Designing a nanobody against an insect fatty-acid binding domain

Our target is a lipocalin/cytosolic fatty-acid binding domain-containing protein from Obtectomera, or possibly one domain of that protein. The site spans several strands, their neighboring loops and a helical stretch, and it mixes aromatic side chains with charged ones.

Here is the target: MAYLGKQYKYVRSENFEEFVNSCGLSEEQAKGYINFKPCQKLMKDGDRYVYTTTSDQWNRELVFKSGVEFDERIGDFDSKTVITVDGNVMTQVQKFDDGKVITFKREFNGNDLVVTITNSSWDGVAKRFYKV

And here is our starting binder, a nanobody of 124 residues: QVQLVESGGGLVQTGDSLRLSCAASGRTSSIYVMGWFRQAPGKERELVAAIDIRTKSLYYADFAKGRFTISRDNAKNMLYLRMSSLKPEDTAVYYCAAATKGPPELRPEEFEYWGQGTQVTVSS

The predicted pose of the binder on its target:
């Protein structure tokens, strides 16, 4: 997997502010998400993955197994989350208590990363673009 | 109500290691993020490290990465910060903090519960 270990830097977004506004967040939380432009890196460690995000304020490391559900809390919302890695595609599905489903589909194509974002309660599609 | 009590601060020399502890008690089931903040004289309170209780994700400020390790003892409701290679600029009051909100916001105003703070002084 040639994309493993590469650090993908934020380039631009399409419809991301509209997506964030669809999520029912407070104004302050929404501003935080809109301004959040971390670098991303995915590593494999045996049967687990290490997903690293890096911003000017902090560095995050998340260890997960592909296809194994775990609990998340995003702002004031609880999610049952599954992250699946299949080839060059990493798909994160967040299922919230109110029935909302948010999906992040990360497609690693060489030096390019495209993240496609949907929300079951919103009829648009957002994209975020990254490169090595 | 959640109570947080820090311990382990003190005066140390450059290059030393120190472990801070935070005992959590009360209604801890609502806690989602626990972390350490620090405040040096004349500066704003800043994140040092945090742990997401459910995902086990670890968060570190740039100055802490590679030198500081956050860990949690689930059975004892204890949060730890092991600090190594301490420098004079690490001198600050260190606070244990807890939040019921999840990331990505780890600013001080997102944390509902705070300890009293423990002084760490690193001499040259």
């Amino acid at each position: 997997m040639a994309y493993l270990g590469k650090q993908y830097k934020y380039v631009r977004s399409e419809n991301f502010e509209e997506f964030v506004n669809s999520c029912g967040l407070s104004e302050e939380q929404a501003k935080g998400y809109i301004n959040f432009k971390p670098c991303q890196k995915l590593m494999k460690d045996g049967d687990r993955y290490v997903y690293t995000t890096t911003s000017d304020q902090w560095n995050r490391e998340l260890v997960f197994k592909s296809g194994v559900e775990f609990d998340e809390r995003i702002g004031d919302f609880d999610s049952k989350t599954v992250i699946t890695v299949d080839g060059n595609v990493m798909t994160q599905v967040q299922k919230f208590d109110d029935g909302k489903v948010i999906t992040f589909k990360r497609e690693f194509n060489g030096n390019d990363l495209v993240v496609t974002i949907t929300n079951s309660s919103w009829d648009g599609v957002a994209k975020r673009f990254y490169k090595v | 109500q959640v109570q947080l009590v820090e311990s382990g601060g003190g005066l140390v020399q450059t290059g030393d290691s120190l472990r801070l502890s935070c005992a959590a008690s009360g209604r801890t089931s609502s806690i989602y993020v626990m972390g350490w903040f620090r405040q040096a004289p004349g500066k704003e309170r800043e994140l040092v490290a945090a742990i997401d209780i459910r995902t086990k994700s670890l968060y570190y400020a740039d100055f802490a990465k590679g030198r500081f390790t956050i860990s949690r003892d689930n059975a004892k409701n204890m949060l730890y910060l092991r600090m190594s290679s301490l420098k004079p600029e690490d001198t600050a009051v260190y606070y244990c903090a807890a939040a019921t909100k999840g990331p990505p916001e780890l600013r001080p105003e997102e944390f509902e519960y705070w300890g009293q703070g423990t002084q760490v002084t690193v001499s040259s």

Every structure here is predicted, and every outcome is computed from those structures rather than measured. Residues are numbered sequentially along each chain, not by an antibody scheme. Each variant is built on the best design so far and compared with it.

Variant 1. We begin with L58Y and P104T. In the binder's CDR2, Leu58 makes a backbone hydrogen bond with target Glu61, while Pro104 in CDR3 rests against target Tyr33. The pair is computed to be unfavorable. The nanobody can no longer be placed reliably, and we cannot tell which swap is responsible.

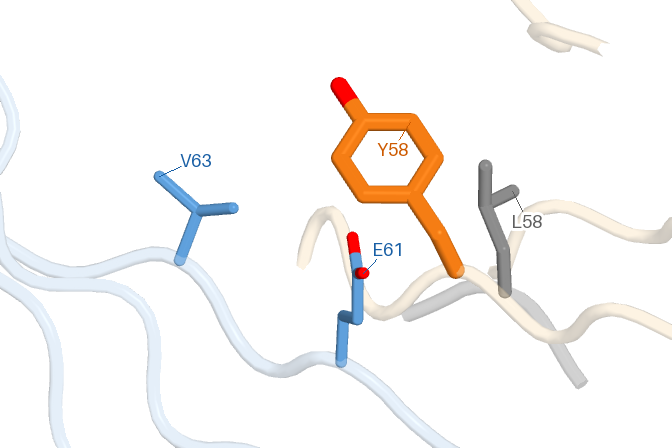
L58Y beside target Glu61 and Val63, with the old side chain in gray, the new one in orange and the target's residues in blue. Only one of the repeated predictions is pictured each time, with dashes for its possible hydrogen bonds; only those that persist from model to model count as bonds in the text.

Variant 2. Next comes G102S in CDR3, where the glycine's backbone hydrogen bonds to that of target Gly75. The modelled interaction gets weaker. No dependable arrangement emerges, but the loop may need glycine's small size or flexibility.

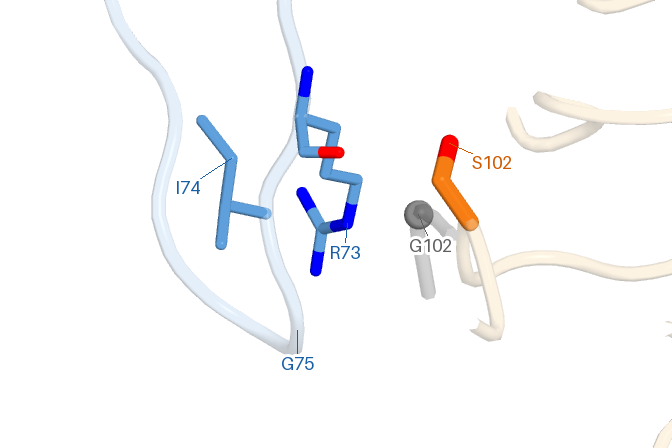
G102S with target Arg73, Ile74 and Gly75.

Variant 3. Now take Y32R with S57T. Tyr32 in CDR1 leans on target Arg73, and Ser57 in CDR2 touches and hydrogen bonds to target Arg60. The result is a predicted loss, with the binding geometry uncertain. Repulsion between the new arginine and Arg73 is plausible, though the threonine could also contribute.

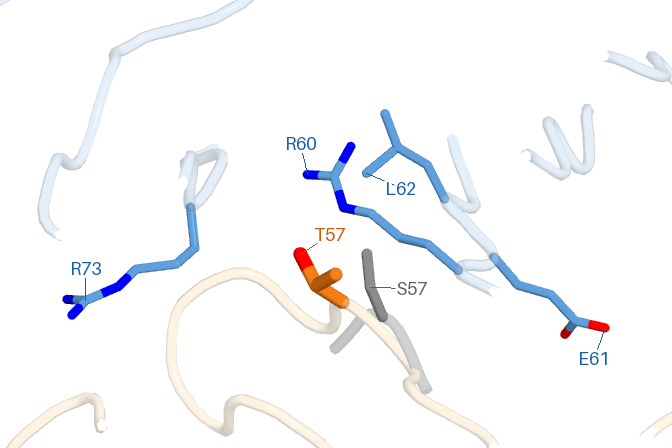
S57T with target Arg60, Glu61, Leu62 and Arg73.

Variant 4. L58D and Y59W change neighbors in CDR2. Leu58 pairs its backbone with target Glu61, while Tyr59 lies against target Trp58 and Arg60 and hydrogen bonds to the latter. This combination is computed to be unfavorable, and its contacts are unresolved. An acid near Glu61 might be costly, as might losing the tyrosine hydroxyl.

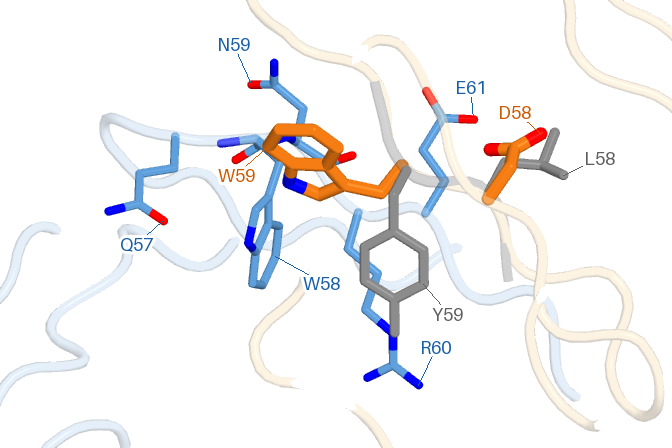
Y59W and L58D, laid onto the earlier design's pose, with target Gln57 through Glu61.

Variant 5. Here Y32D, Y59W, G102R and L106V reach across all the CDRs. On the target, binder Tyr32 meets Arg73, Tyr59 meets Trp58 and Arg60, Gly102 bonds to Gly75, and Leu106 touches Trp58. Together the swaps weaken the modelled interaction. Without a trustworthy structure, we cannot divide the blame.

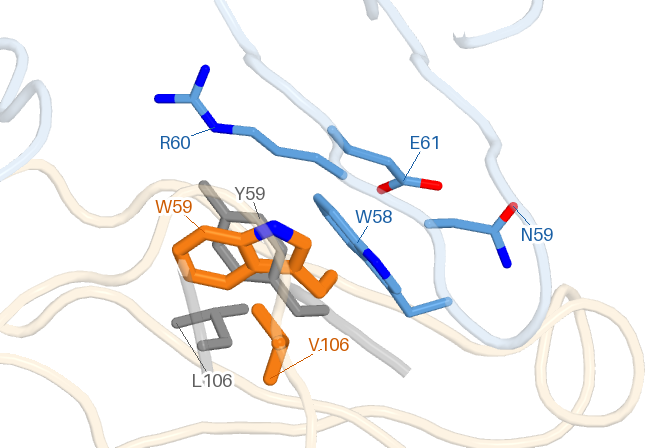
Y59W and L106V with target Trp58, Asn59, Arg60 and Glu61.

Variant 6. Consider L58S alone, at the binder position whose backbone bonds to target Glu61. It brings a predicted loss, so we still hold the starting design. The placement is uncertain, and since serine could make the same backbone bond, the contacts don't explain this. Perhaps a hydrophobic side chain helps CDR2 keep its shape.

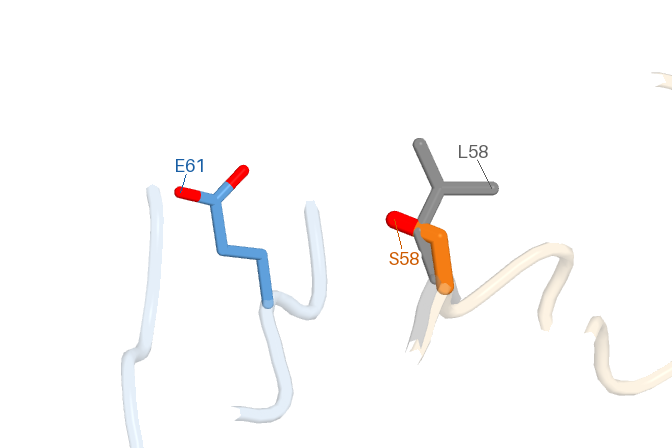
L58S next to target Glu61.

Variant 7. E109F changes a CDR3 glutamate that has no consistent contact with the target. The modelled interaction gets stronger, and we carry the swap forward. Phe109 now lies against target Glu28. The benefit may come from added packing, from removing a negative charge near that acid, or both.

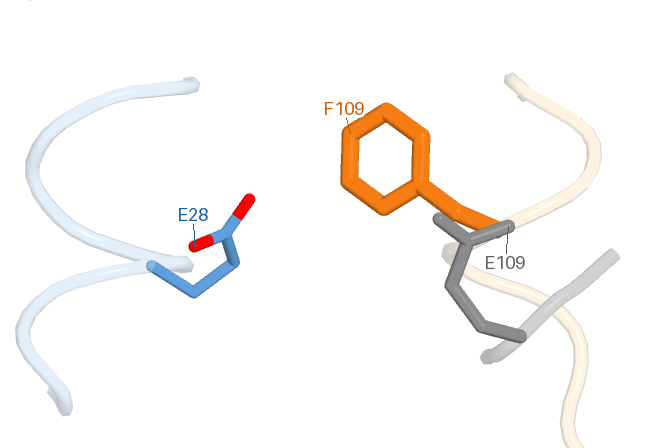
E109F next to target Glu28.

Variant 8. Y32V replaces the CDR1 tyrosine resting on target Arg73. This is computed to be favorable, and Val32 joins the best design so far. Valine touches the same arginine, so the contacts offer no clear explanation. A compact side chain may simply fit more easily.

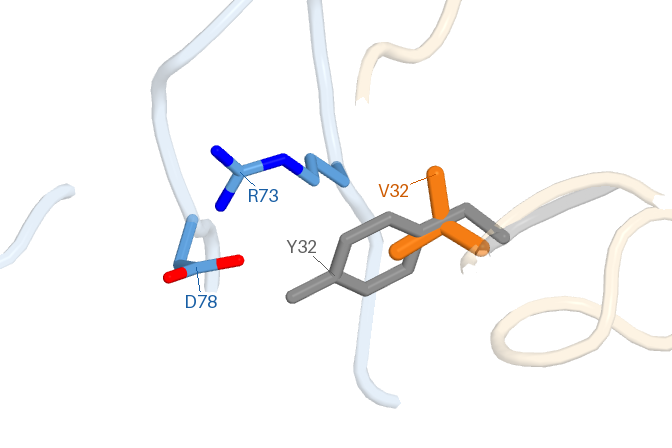
Y32V with target Arg73 and Asp78.

Variant 9. Back in CDR2, we have S57A and L58I. Ser57 touches and hydrogen bonds to target Arg60, and Leu58 has its backbone bond to target Glu61. We get a predicted gain and keep both. Ala57 gives up the hydrogen bond but nestles against target Arg60 and Leu62, while Ile58 preserves the backbone pairing. The new nonpolar contact may help, although neither swap is tested alone.

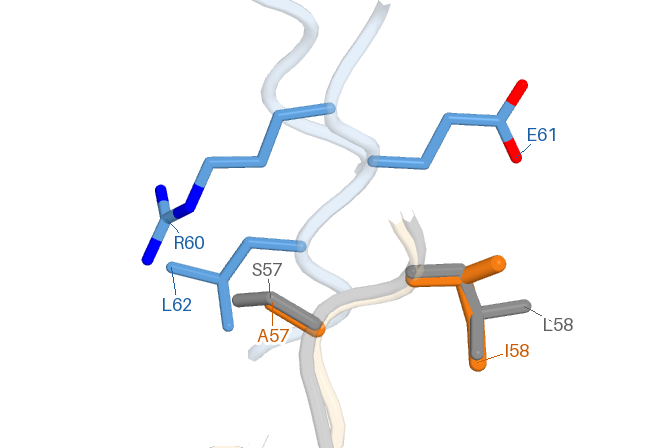
S57A and L58I with target Arg60, Glu61 and Leu62.

Variant 10. This one combines V32S, A57W, G102Y and E105T. Binder Val32 touches target Arg73, Ala57 sits against Arg60 and Leu62, and Gly102 bonds to Gly75. Glu105 in CDR3 contacts target Gly32 and has a backbone hydrogen bond with target Trp58. The predicted loss is large, and no reliable complex emerges. Crowding by the new aromatic rings is one possible cause.

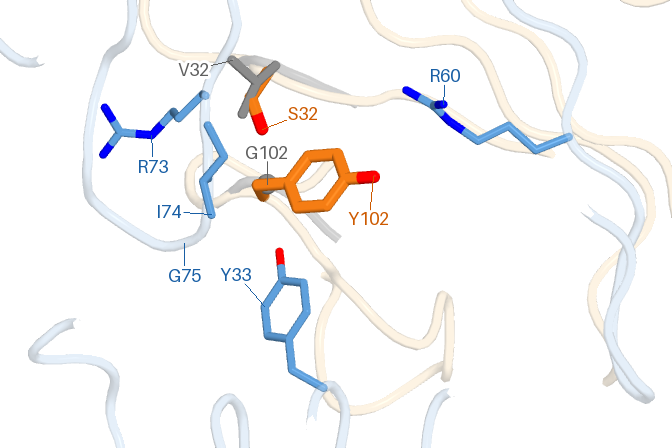
G102Y and V32S, laid onto the earlier design's pose, with target Tyr33, Arg60, Arg73, Ile74 and Gly75.

Variant 11. G102S returns on the updated binder, where Gly102 still pairs with the backbone of target Gly75. The modelled interaction gets much weaker. Yet serine keeps that bond, adds one to the backbone of target Arg73 and touches Ile74, while binder Lys101 loses its contact with Gly75. These contacts hardly explain so large a drop; I suspect a side chain here strains the loop.

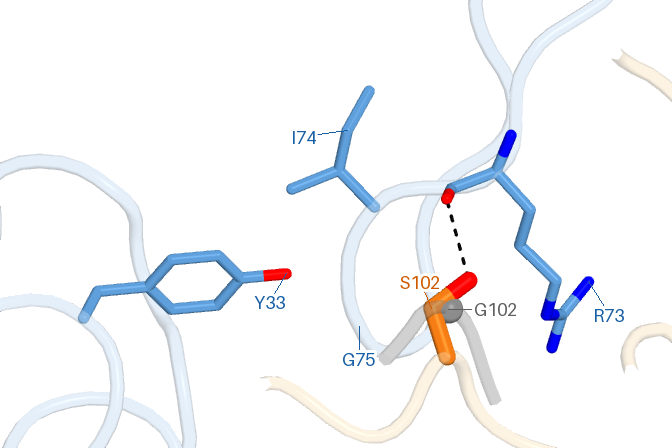
G102S with target Tyr33, Arg73, Ile74 and Gly75.

Variant 12. T100F, K101R, R107Y and F109W all fall in CDR3. Thr100 has a backbone hydrogen bond with target Arg73, and Lys101 lies along Gly75 and Asp76, forming a salt bridge with the aspartate. Arg107 grazes target Gln57, and Phe109 meets Glu28. The set is computed to be strongly unfavorable. Its docking is uncertain, and the added bulk is only a possible explanation.

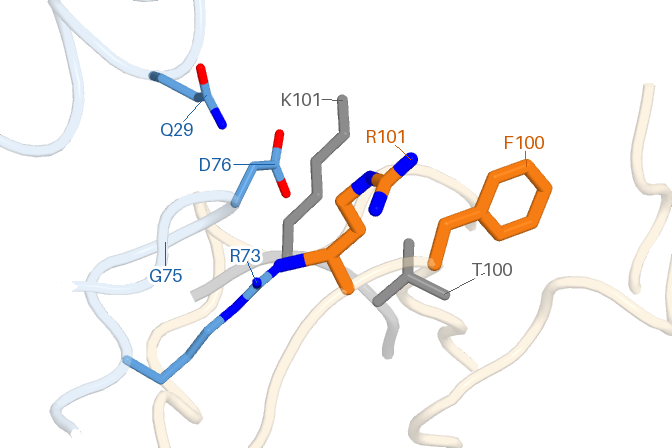
K101R and T100F with target Gln29, Arg73, Gly75 and Asp76.

Variant 13. G102L puts leucine in place of the CDR3 glycine bonded to target Gly75. A large predicted loss follows. That bond disappears, and Leu102 only brushes target Arg73. Nearby, binder Thr100 loses its bond to Arg73, Lys101 leaves Gly75, and Pro104 leaves Tyr33. The side chain seems to disturb the loop's fit, as serine may do more subtly.

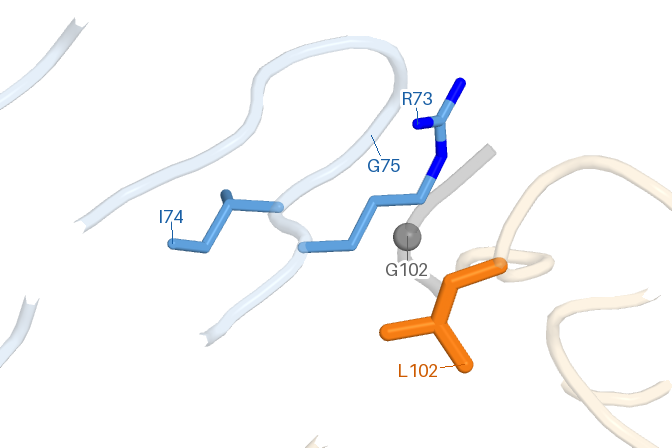
G102L with target Arg73, Ile74 and Gly75.

Variant 14. Now we have D52E and I58L in CDR2, with A99D and E105Y in CDR3. Asp52 and Ala99 make no lasting target contact, Ile58 bonds to target Glu61, and Glu105 meets target Gly32 and Trp58. The modelled interaction gets stronger, and all these swaps stay. Glu52 forms a salt bridge with target Arg60, and Tyr105 settles against target Phe36, Trp58 and Arg60. Leu58 keeps the backbone bond, while Asp99 finds no steady partner. CDR3 also shifts: Pro103 gains target Ile74, Leu106 takes over Tyr33 from Pro104, and Arg107 takes over Glu28 from Phe109. The longer acid and the aromatic ring are plausible contributors, but we cannot separate them.

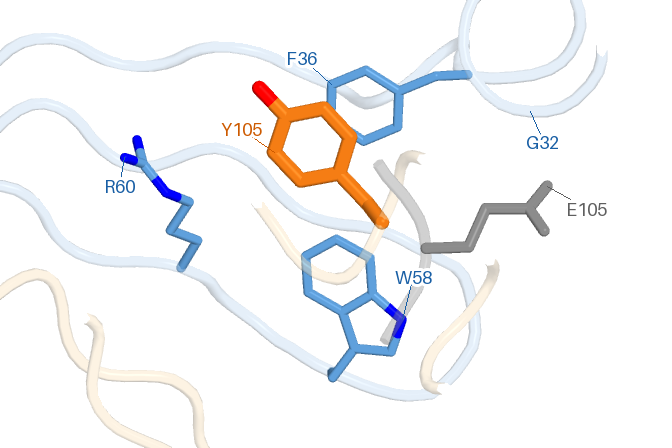
E105Y with target Gly32, Phe36, Trp58 and Arg60.

Variant 15. R107K and F109G alter CDR3, where Arg107 lies against target Glu28 and Gln29, and Phe109 now rests on target Trp58. The pair is computed to be very unfavorable. Lys107 just skims target Gln57, and Gly109 has no stable contact. Binder Tyr105 gains contacts with target Gly32 and Trp58, but Gly102 loses its bond to Gly75, Pro103 leaves Ile74, and Arg54 leaves Arg73. The original side chains may help brace the loop.

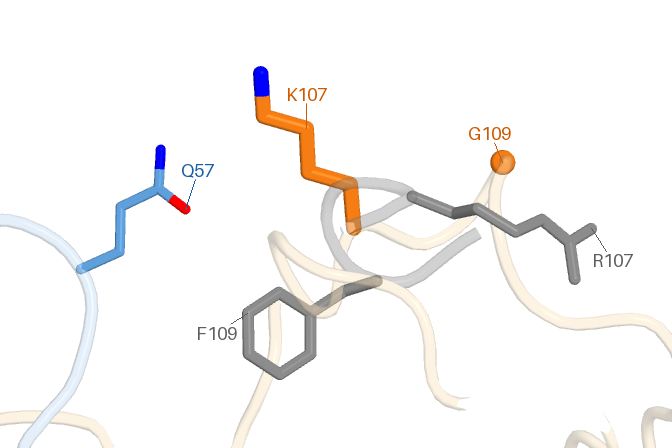
R107K and F109G near target Gln57, with the old binder laid onto the new pose.

Variant 16. Y105W enlarges the CDR3 ring that sits against target Phe36, Trp58 and Arg60. The modelled interaction is essentially unchanged, so tyrosine stays. Trp105 keeps those partners and adds target Tyr33 and Ile74, while binder Lys101 gains a backbone bond with Gln29 and Phe109 reaches Gln57. However, Thr100 loses its bond to target Arg73, and Lys101 loses its packing and salt bridge with Asp76. These changes appear to cancel.

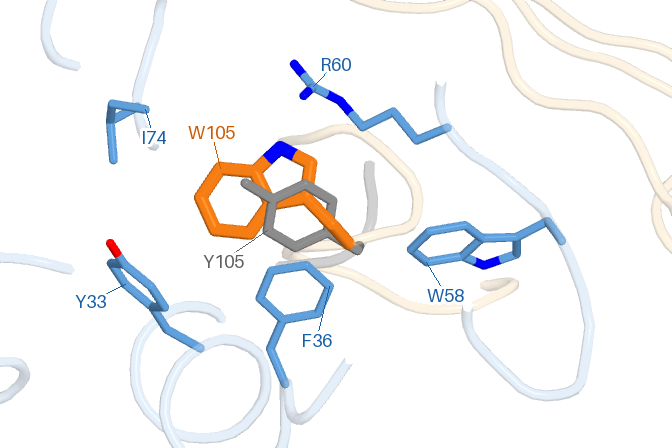
Y105W with target Tyr33, Phe36, Trp58, Arg60 and Ile74.

The best design overall is variant 14, a large predicted gain over the start, with a confidently modelled interface. It carries Y32V, D52E, S57A, A99D, E105Y and E109F, with position 58 back to leucine.

Its sequence is: QVQLVESGGGLVQTGDSLRLSCAASGRTSSIVVMGWFRQAPGKERELVAAIEIRTKALYYADFAKGRFTISRDNAKNMLYLRMSSLKPEDTAVYYCAADTKGPPYLRPFEFEYWGQGTQVTVSS

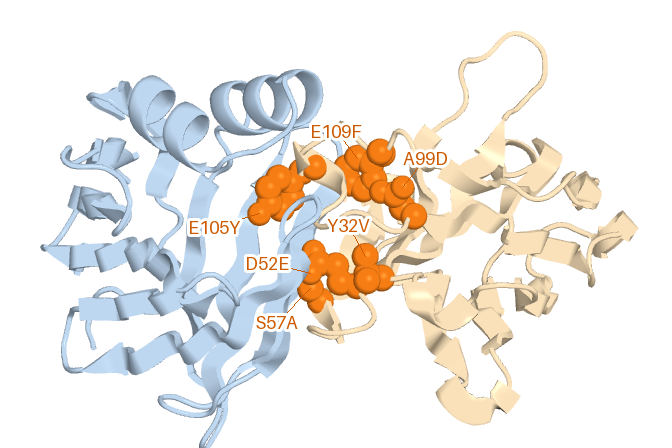
The whole final complex, with the target in pale blue, the binder in pale orange and the side chains that differ from the start as orange spheres.

So what does this target want? The predictions favor a binder that pairs its backbone with a target strand, through Leu58 to Glu61 and Tyr60 to Asn59. They favor surrounding target Trp58 and Arg60 with aromatic side chains: tyrosine at binder position 59, tyrosine or tryptophan at 105, and phenylalanine at 109. Glutamate at 52 and alanine at 57 suit the area around Arg60, although their benefit, like that of Tyr105, appears only in combinations. Leucine or isoleucine serves at binder position 58, and valine is preferred to tyrosine at 32.

Along target Arg73 through Asp76, the predictions favor a close-fitting CDR3, with Lys101 forming a salt bridge and, above all, glycine at 102. They argue against a side chain at 102, serine at 58, and trimming Arg107 and Phe109 together. Extra contacts alone are no guarantee of a predicted gain.